The target was the ribonuclease P protein component from Desulfobotulus.

Target sequence: MQGFFTKGDRLRKRGAFVKLSKTGTKVHSRYFLALFSGNAFSRPRVGITASRKVGNAVKRNRIKRLVREYFRTCGKMQVTGCLDIHVIAKREVVDQTSDRIFSSLQDLFEKIERRSGDLSA

Starting nanobody, numbered sequentially along the chain: QVQLVESGGGLVQPGGSLRLSCAASGFLIKYADMTWVRQAPGKGPEWIAVIGVEGTITRTDSTKGRFTISRDNAKNTLYLQMTSLKPEDTALYYCAKINTSTNEISYRGPGTQVTVSS

Folding the sequences together gives this model.
Amino acid sequence: MQGFFTKGDRLRKRGAFVKLSKTGTKVHSRYFLALFSGNAFSRPRVGITASRKVGNAVKRNRIKRLVREYFRTCGKMQVTGCLDIHVIAKREVVDQTSDRIFSSLQDLFEKIERRSGDLSA
Amino acid sequence: QVQLVESGGGLVQPGGSLRLSCAASGFLIKYADMTWVRQAPGKGPEWIAVIGVEGTITRTDSTKGRFTISRDNAKNTLYLQMTSLKPEDTALYYCAKINTSTNEISYRGPGTQVTVSS
């Protein structure tokens, strides 16, 4: 099993997104909203939504790529629990620099870890 | 897993200089607003300086430009260069991470003592 960014790291199934929308814990940062809950797997998984509100296909693909890159390089290490995480880009993310986007993602994943740690304690 | 560990404090004569360090782990200071705060015995906390994600620095007027905040992103370390130290600068100095969404301190270190005395 590869331990970095694999298909298993991605939250893609419709059923998992529906479950998160119904029962997940919600947190916000400047440019993102996240829904998360525990999973039965051995690792955190992330799914990303960037709607037409955040721009054309090129801009949306950039946001998704940056979120996946952040998760692979930083976000996986911020989260100690086995969580399904759905990251949703806000309109305010449009045309922001990668540094500002990563700053917002760091804040988001910090909140995810604090909330998940509080619940398990 | 967030940790902030300050060092570089100690006893120094008036007019002297010190460089405080704050080693961060569990997050990247490059993507955070970072601050130094001091607390003298019997007084409330006093904000000294903030360095933002984009490198913008805001300083308190009370130190009259004698203190300079900086960071080394490669070492994930925040610094406070203090010069022309005065007895009233005696305090516990700690670094803190500010959550950029709420503009509130999310984590702080235990601090390093600075004592300015003859």
């Amino acid at each position: 099993m590869q331990g970095f960014f694999t298909k298993g790291d991605r939250l893609r199934k419709r059923g998992a997104f529906v479950k998160l929308s119904k029962t997940g814990t919600k947190v916000h940062s400047r440019y993102f909203l996240a829904l998360f809950s525990g999973n039965a797997f051995s690792r955190p998984r992330v799914g990303i939504t960037a709607s037409r509100k955040v721009g054309n296909a090129v801009k949306r693909n950039r946001i998704k790529r940056l979120v996946r890159e952040y998760f692979r390089t930083c976000g996986k290490m911020q989260v100690t629990g086995c969580l399904d995480i759905h990251v949703i880009a806000k309109r305010e993310v449009v045309d922001q620099t990668s540094d500002r986007i990563f700053s917002s993602l760091q804040d988001l994943f910090e909140k995810i870890e604090r909330r998940s740690g509080d619940l398990s304690a | 897993q967030v940790q902030l560990v300050e060092s570089g404090g100690g006893l120094v004569q008036p007019g002297g200089s010190l460089r405080l360090s704050c080693a961060a782990s569990g997050f990247l200071i490059k993507y955070a607003d970072m601050t130094w705060v001091r607390q003298a015995p019997g007084k409330g906390p006093e904000w000294i300086a903030v360095i933002g994600v984009e490198g913008t620095i805001t300083r308190t007027d009370s130190t009259k430009g004698r203190f300079t905040i900086s960071r080394d992103n490669a070492k994930n370390t925040l610094y406070l260069q203090m010069t022309s130290l005065k007895p009233e600068d005696t305090a516990l100095y700690y670094c803190a991470k500010i959550n950029t969404s709420t503009n509130e301190i999310s984590y702080r270190g235990p601090g390093t003592q600075v004592t300015v005395s003859s």

All structures and effects on binding described here were predicted by a model, and none was measured in a lab.

## Round 1: Y31L

With Y31L, the binder was predicted to bind more strongly than the starting design. In CDR1, Y31 had rested against target F102 and S103, with a backbone hydrogen bond to S103. Leucine kept all of that and also reached target Q106, so a smaller aliphatic side chain may have fitted this helical surface better. This variant became the reference, the design to beat.

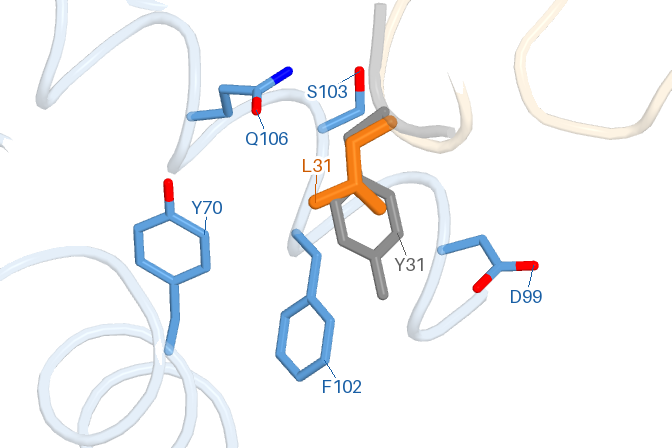
Y31L near target F102, S103 and Q106, with the old side chain gray, the new one orange and target residues blue. Here and below, any dashes link polar atoms that lie close in one sampled model; a bond that most other predictions lack is treated as absent in the text.

## Round 2: V53F and E54D

Following V53F and E54D, the binder was expected to bind far less tightly than the reference. In the reference's CDR2, V53 lay against target D99 and R100, while E54 formed a salt bridge with R100. The variant could not be placed reliably. The ring may have been too bulky, or aspartate too short to reach the arginine.

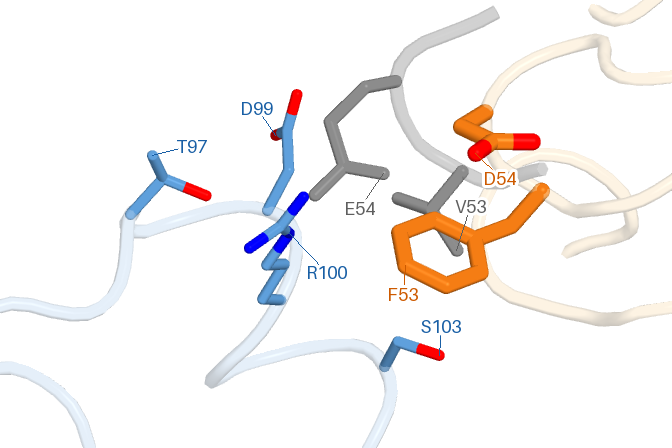
V53F and E54D beside target D99, R100 and S103.

## Round 3: L28T and S101H

When L28T and S101H were made, predicted binding was much worse. L28 in CDR1 had made a backbone hydrogen bond to target Q106, and S101 in CDR3 had hydrogen-bonded to the backbone of target R30. No trustworthy complex emerged. Histidine might not have fitted where the small hydroxyl sat, but the threonine could also have been responsible.

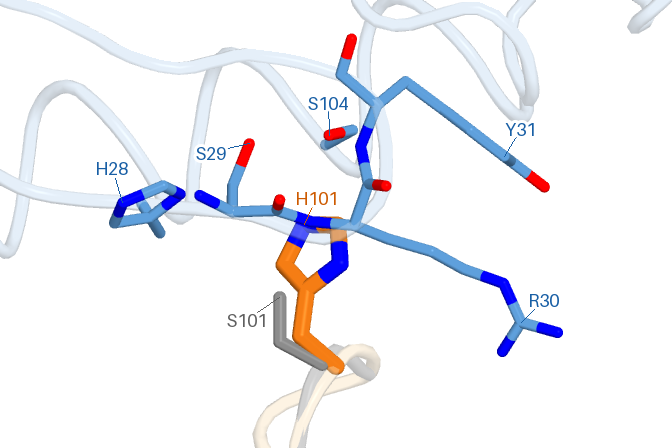
S101H laid onto the earlier design's pose, near target S29, R30 and Y31.

## Round 4: V53Y

V53Y gave a binder computed to bind more weakly than the reference. Valine had nestled against target D99 and R100, whereas the tyrosine variant's position on the target was uncertain. As a lone substitution, it suggested that a large aromatic side chain suited this spot less well than a compact one.

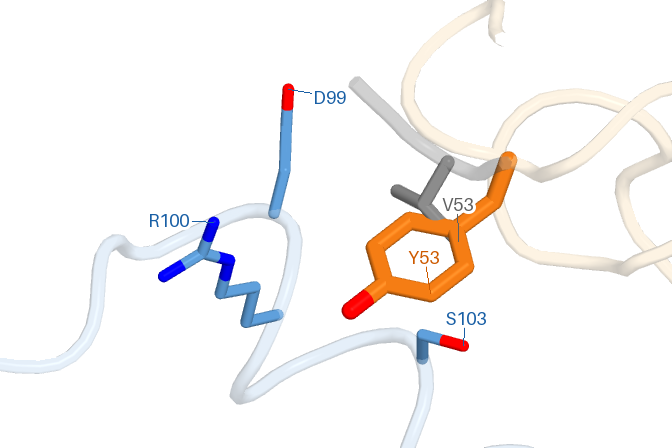
V53Y alongside target D99, R100 and S103.

## Round 5: F27K and Y107K

After F27K and Y107K, modelled binding was far less tight. F27 in CDR1 had leaned on target Q106, and Y107 in CDR3 had hydrogen-bonded to target R114. The model found no convincing arrangement for the variant. Losing the aromatic surfaces could have hurt, as could putting a positive lysine near the target's arginine.

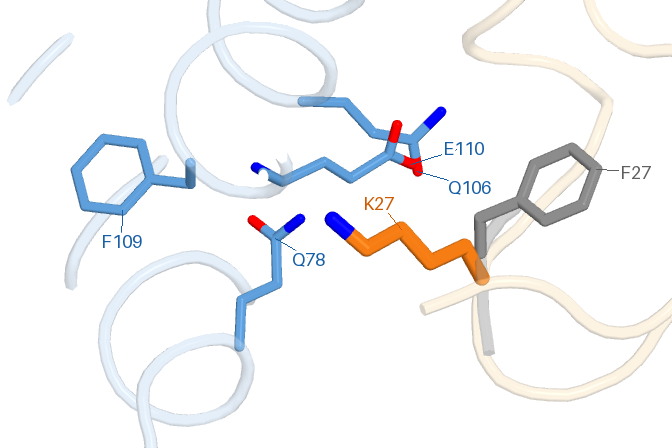
F27K superimposed on the earlier design's pose, with target Q106, F109 and E110.

## Round 6: L31T

With L31T in place, the binder was predicted to bind much worse. Leucine had covered target F102, S103 and Q106, and the threonine variant had no dependable binding geometry. Being shorter, polar and branched close to the backbone, threonine probably could not supply the same hydrophobic packing.

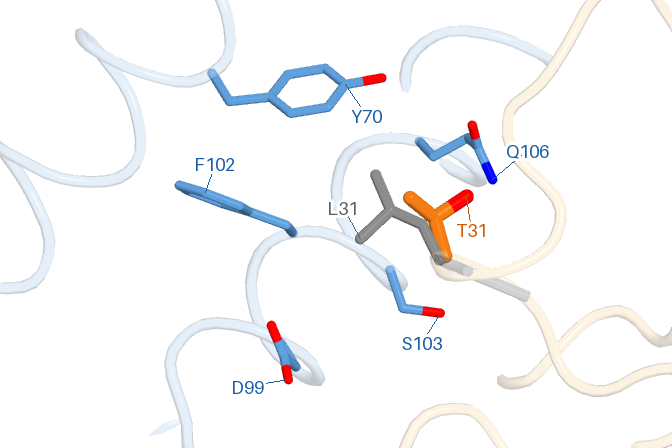
L31T overlaid on the earlier design's pose, near target F102, S103 and Q106.

## Round 7: K30R and G52R

The variant carrying K30R and G52R was predicted to bind far more strongly than the reference. Neither K30 in CDR1 nor G52 in CDR2 had held a consistent contact with the target. The new binder R30 formed a salt bridge with target D99, while R52 only grazed target R100.

Arginine's longer reach and broad charged tip plausibly let position 30 engage a carboxylate that lysine had missed. The substitutions arrived together, though, so neither could be credited alone. Both were carried forward, with Y31L, in the new reference.

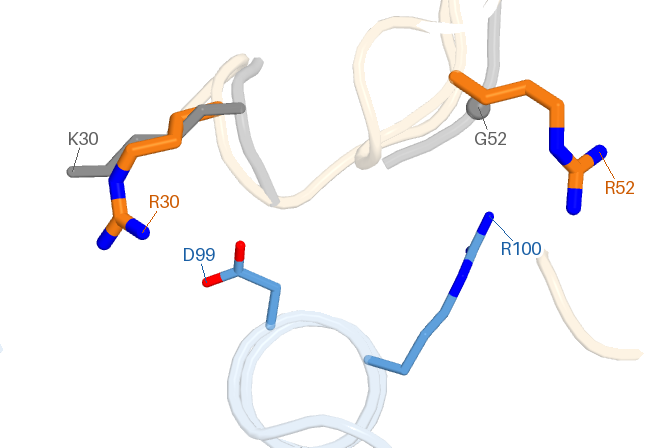
K30R and G52R with target D99 and R100.

## Round 8: L28Y and E54Y

Following L28Y and E54Y, the binder was expected to hold the target much less tightly. L28 had provided the backbone hydrogen bond to target Q106, and E54 a salt bridge to target R100. The new complex was too uncertain to interpret. Tyrosine lacks glutamate's charge, making the missing salt bridge a likely cost, although extra bulk at position 28 may have contributed.

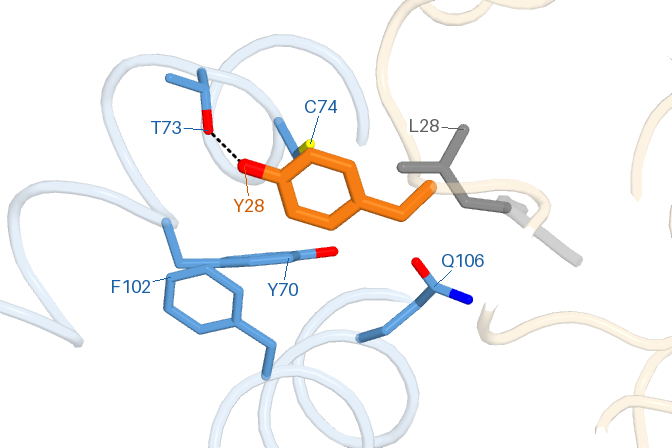
L28Y among target Y70, T73, C74, F102 and Q106.

## Round 9: L31N and V53K

When L31N and V53K were introduced, computed binding was far worse. L31 had sat against target F102 and S103, and V53 against target D99 and R100. With both nonpolar side chains replaced, the model could not settle on a placement. Asparagine was presumably a poor partner for the phenylalanine, and lysine may have been repelled by R100 despite the neighbouring aspartate.

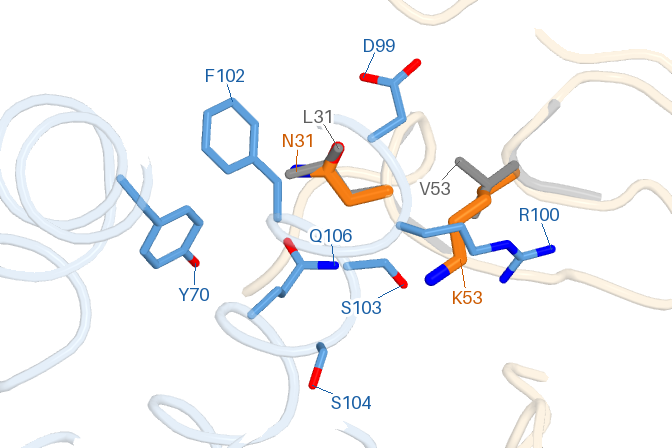
L31N and V53K laid onto the earlier design's pose, with target D99, R100, F102 and S103.

## Round 10: V53Y

Evaluated again on the updated reference, V53Y was predicted to bind far more weakly. Where valine had touched target D99 and R100, tyrosine lay against R100 and S103. Binder D33 and E54 both lost their salt bridges to target R100.

Elsewhere, binder S106 gained a hydrogen bond to target E110 and a backbone hydrogen bond to target R114. The larger ring seems to have shifted the interface, trading the charge pairing around R100 for contacts that did not make up for it.

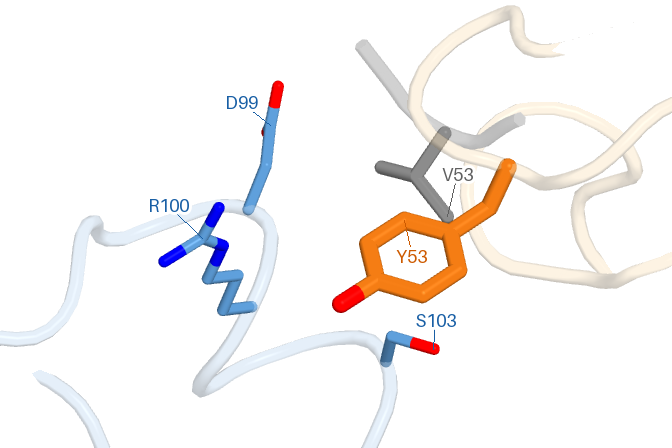
V53Y next to target D99, R100 and S103.

## Round 11: F27P and L31V

After F27P and L31V, the binder was modelled as binding much less tightly. These CDR1 positions had supplied packing, F27 against target Q106 and L31 against target F102 and S103. No reliable structure was obtained for the new complex. Proline could have distorted the loop, and valine, although hydrophobic, may have lacked leucine's reach.

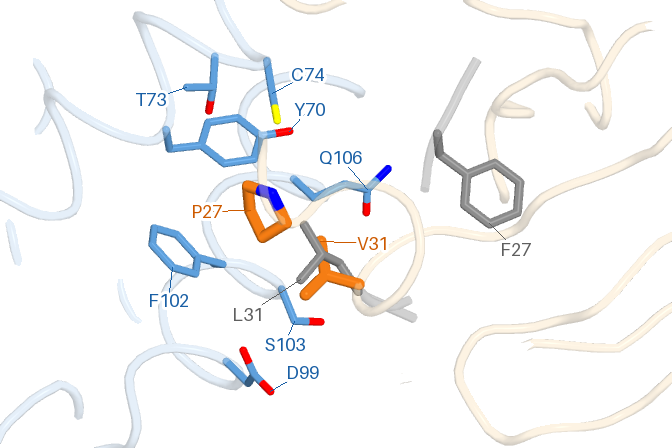
F27P and L31V near target Y70, F102, S103 and Q106.

## Round 12: L28H

With L28H made, the binder was predicted to bind about equally well. Histidine retained leucine's backbone hydrogen bond to target Q106, and a main-chain contact can plausibly survive a change of side chain. This hinted that the partner substitutions mattered more in rounds 3 and 8, though threonine and tyrosine were never tested alone here. The reference kept L28.

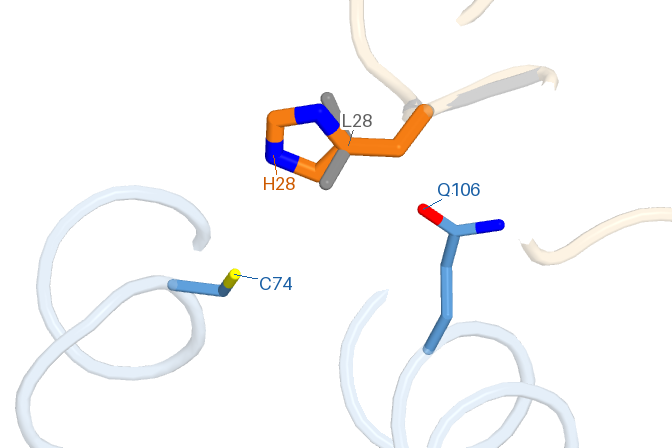
L28H beside target C74 and Q106.

## Round 13: L31T

A second test of L31T, now alongside binder R30 and R52, gave far weaker predicted binding than the reference. Leucine had still been resting on target F102 and S103, and the threonine variant again could not be positioned with confidence. The gains of round 7 apparently did not make that packing dispensable.

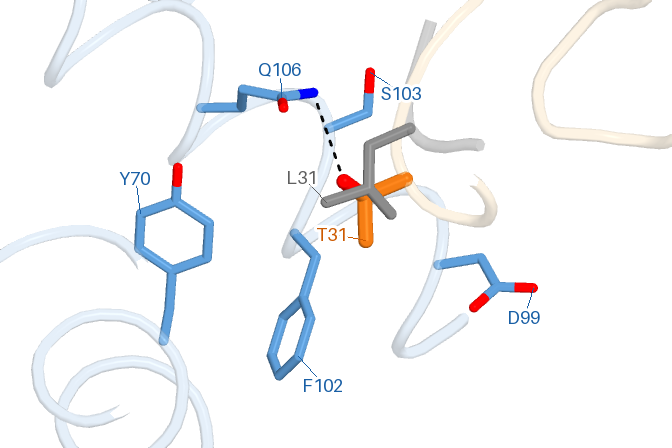
L31T with target Y70, F102, S103 and Q106.

## Round 14: D33H and R52G

Following D33H and R52G, binding was expected to be far less tight. D33 in CDR1 had formed a salt bridge with target R100, which binder R52 merely brushed. The variant yielded no credible complex. Removing the negative charge was the simpler explanation, but restoring glycine could also have loosened CDR2.

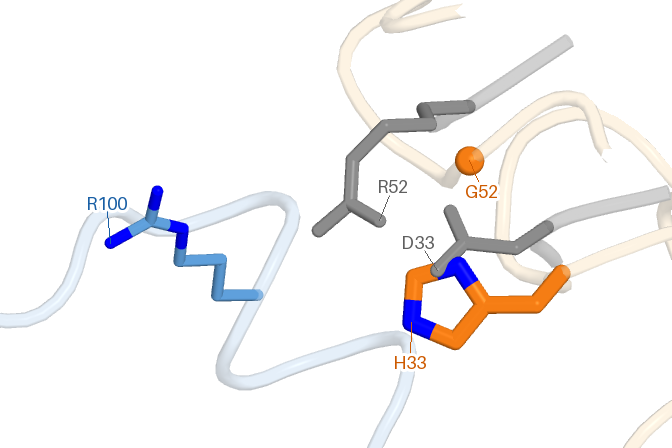
D33H and R52G around target R100.

## Round 15: L31G and R52H

When L31G and R52H were combined, the binder was computed to bind much worse. Glycine removed the side chain that had met target F102 and S103, while histidine replaced an arginine in only marginal contact with target R100. How the variant would sit remained unresolved. The result fitted a need for leucine's bulk at position 31, without excluding a cost from R52H.

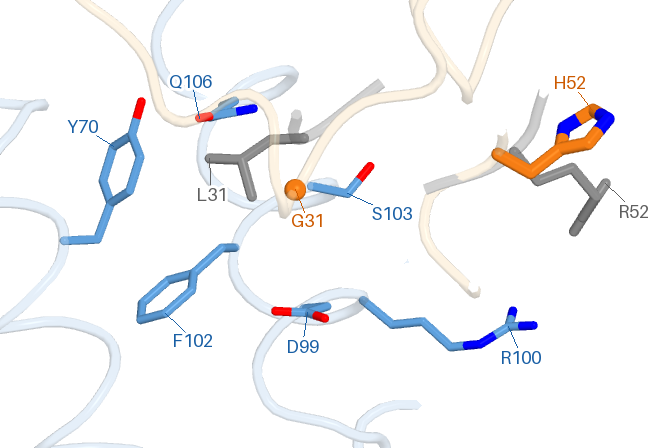
L31G and R52H near target R100, F102 and S103.

## Round 16: N99D and T100H

With N99D and T100H, the binder was predicted to bind more strongly than the reference, and both CDR3 substitutions were kept. Binder N99 had made no persistent contact, whereas the new aspartate formed a salt bridge with target K111, despite lying near the like-charged target D107. Binder T100 had made a backbone hydrogen bond to target R30 and a hydrogen bond to target D107. Histidine instead packed against target R30 and R100.

Binder S101 also lost its hydrogen bond to the backbone of target R30. The added charge pair and packing apparently outweighed these costs, but the contribution of each substitution was not isolated.

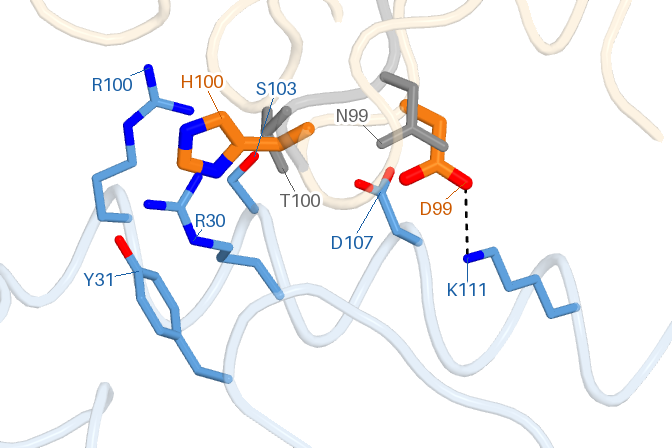
N99D and T100H with target R30, R100, D107 and K111.

## The overall best and what the target favored

The round 16 design ranked highest and was predicted to bind far more strongly than the start. It carried K30R, Y31L, G52R, N99D and T100H, and its interface was modelled with confidence.

Final sequence: QVQLVESGGGLVQPGGSLRLSCAASGFLIRLADMTWVRQAPGKGPEWIAVIRVEGTITRTDSTKGRFTISRDNAKNTLYLQMTSLKPEDTALYYCAKIDHSTNEISYRGPGTQVTVSS

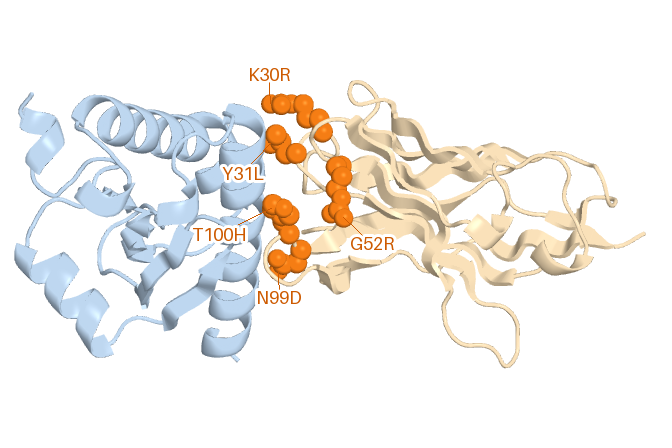
The whole final complex, with the target pale blue, the binder pale orange and side chains that differ from the start as orange spheres.

The predictions favored well-sized hydrophobic side chains against the target's helix: leucine at binder position 31 for target F102 and S103, and compact valine at 53 for target D99 and R100. Binder F27 added packing on target Q106, while position 28 worked through its backbone and tolerated histidine.

Around that packing, the preferred designs had complementary charges. Binder D33 and E54 paired with target R100, binder R30 with target D99, binder K97 with target D107 and E110, and binder D99 with target K111. Binder H100 and the small S101 lay against the target loop bearing R30.

The clearest things to avoid were threonine at binder position 31 and tyrosine at 53, each of which weakened predicted binding on its own. With less certainty, since the evidence came from paired substitutions, the predictions also argued against other small or polar residues at 31, phenylalanine or lysine at 53, losing the aromatics at 27 and 107, and disturbing the acidic residues that held target R100.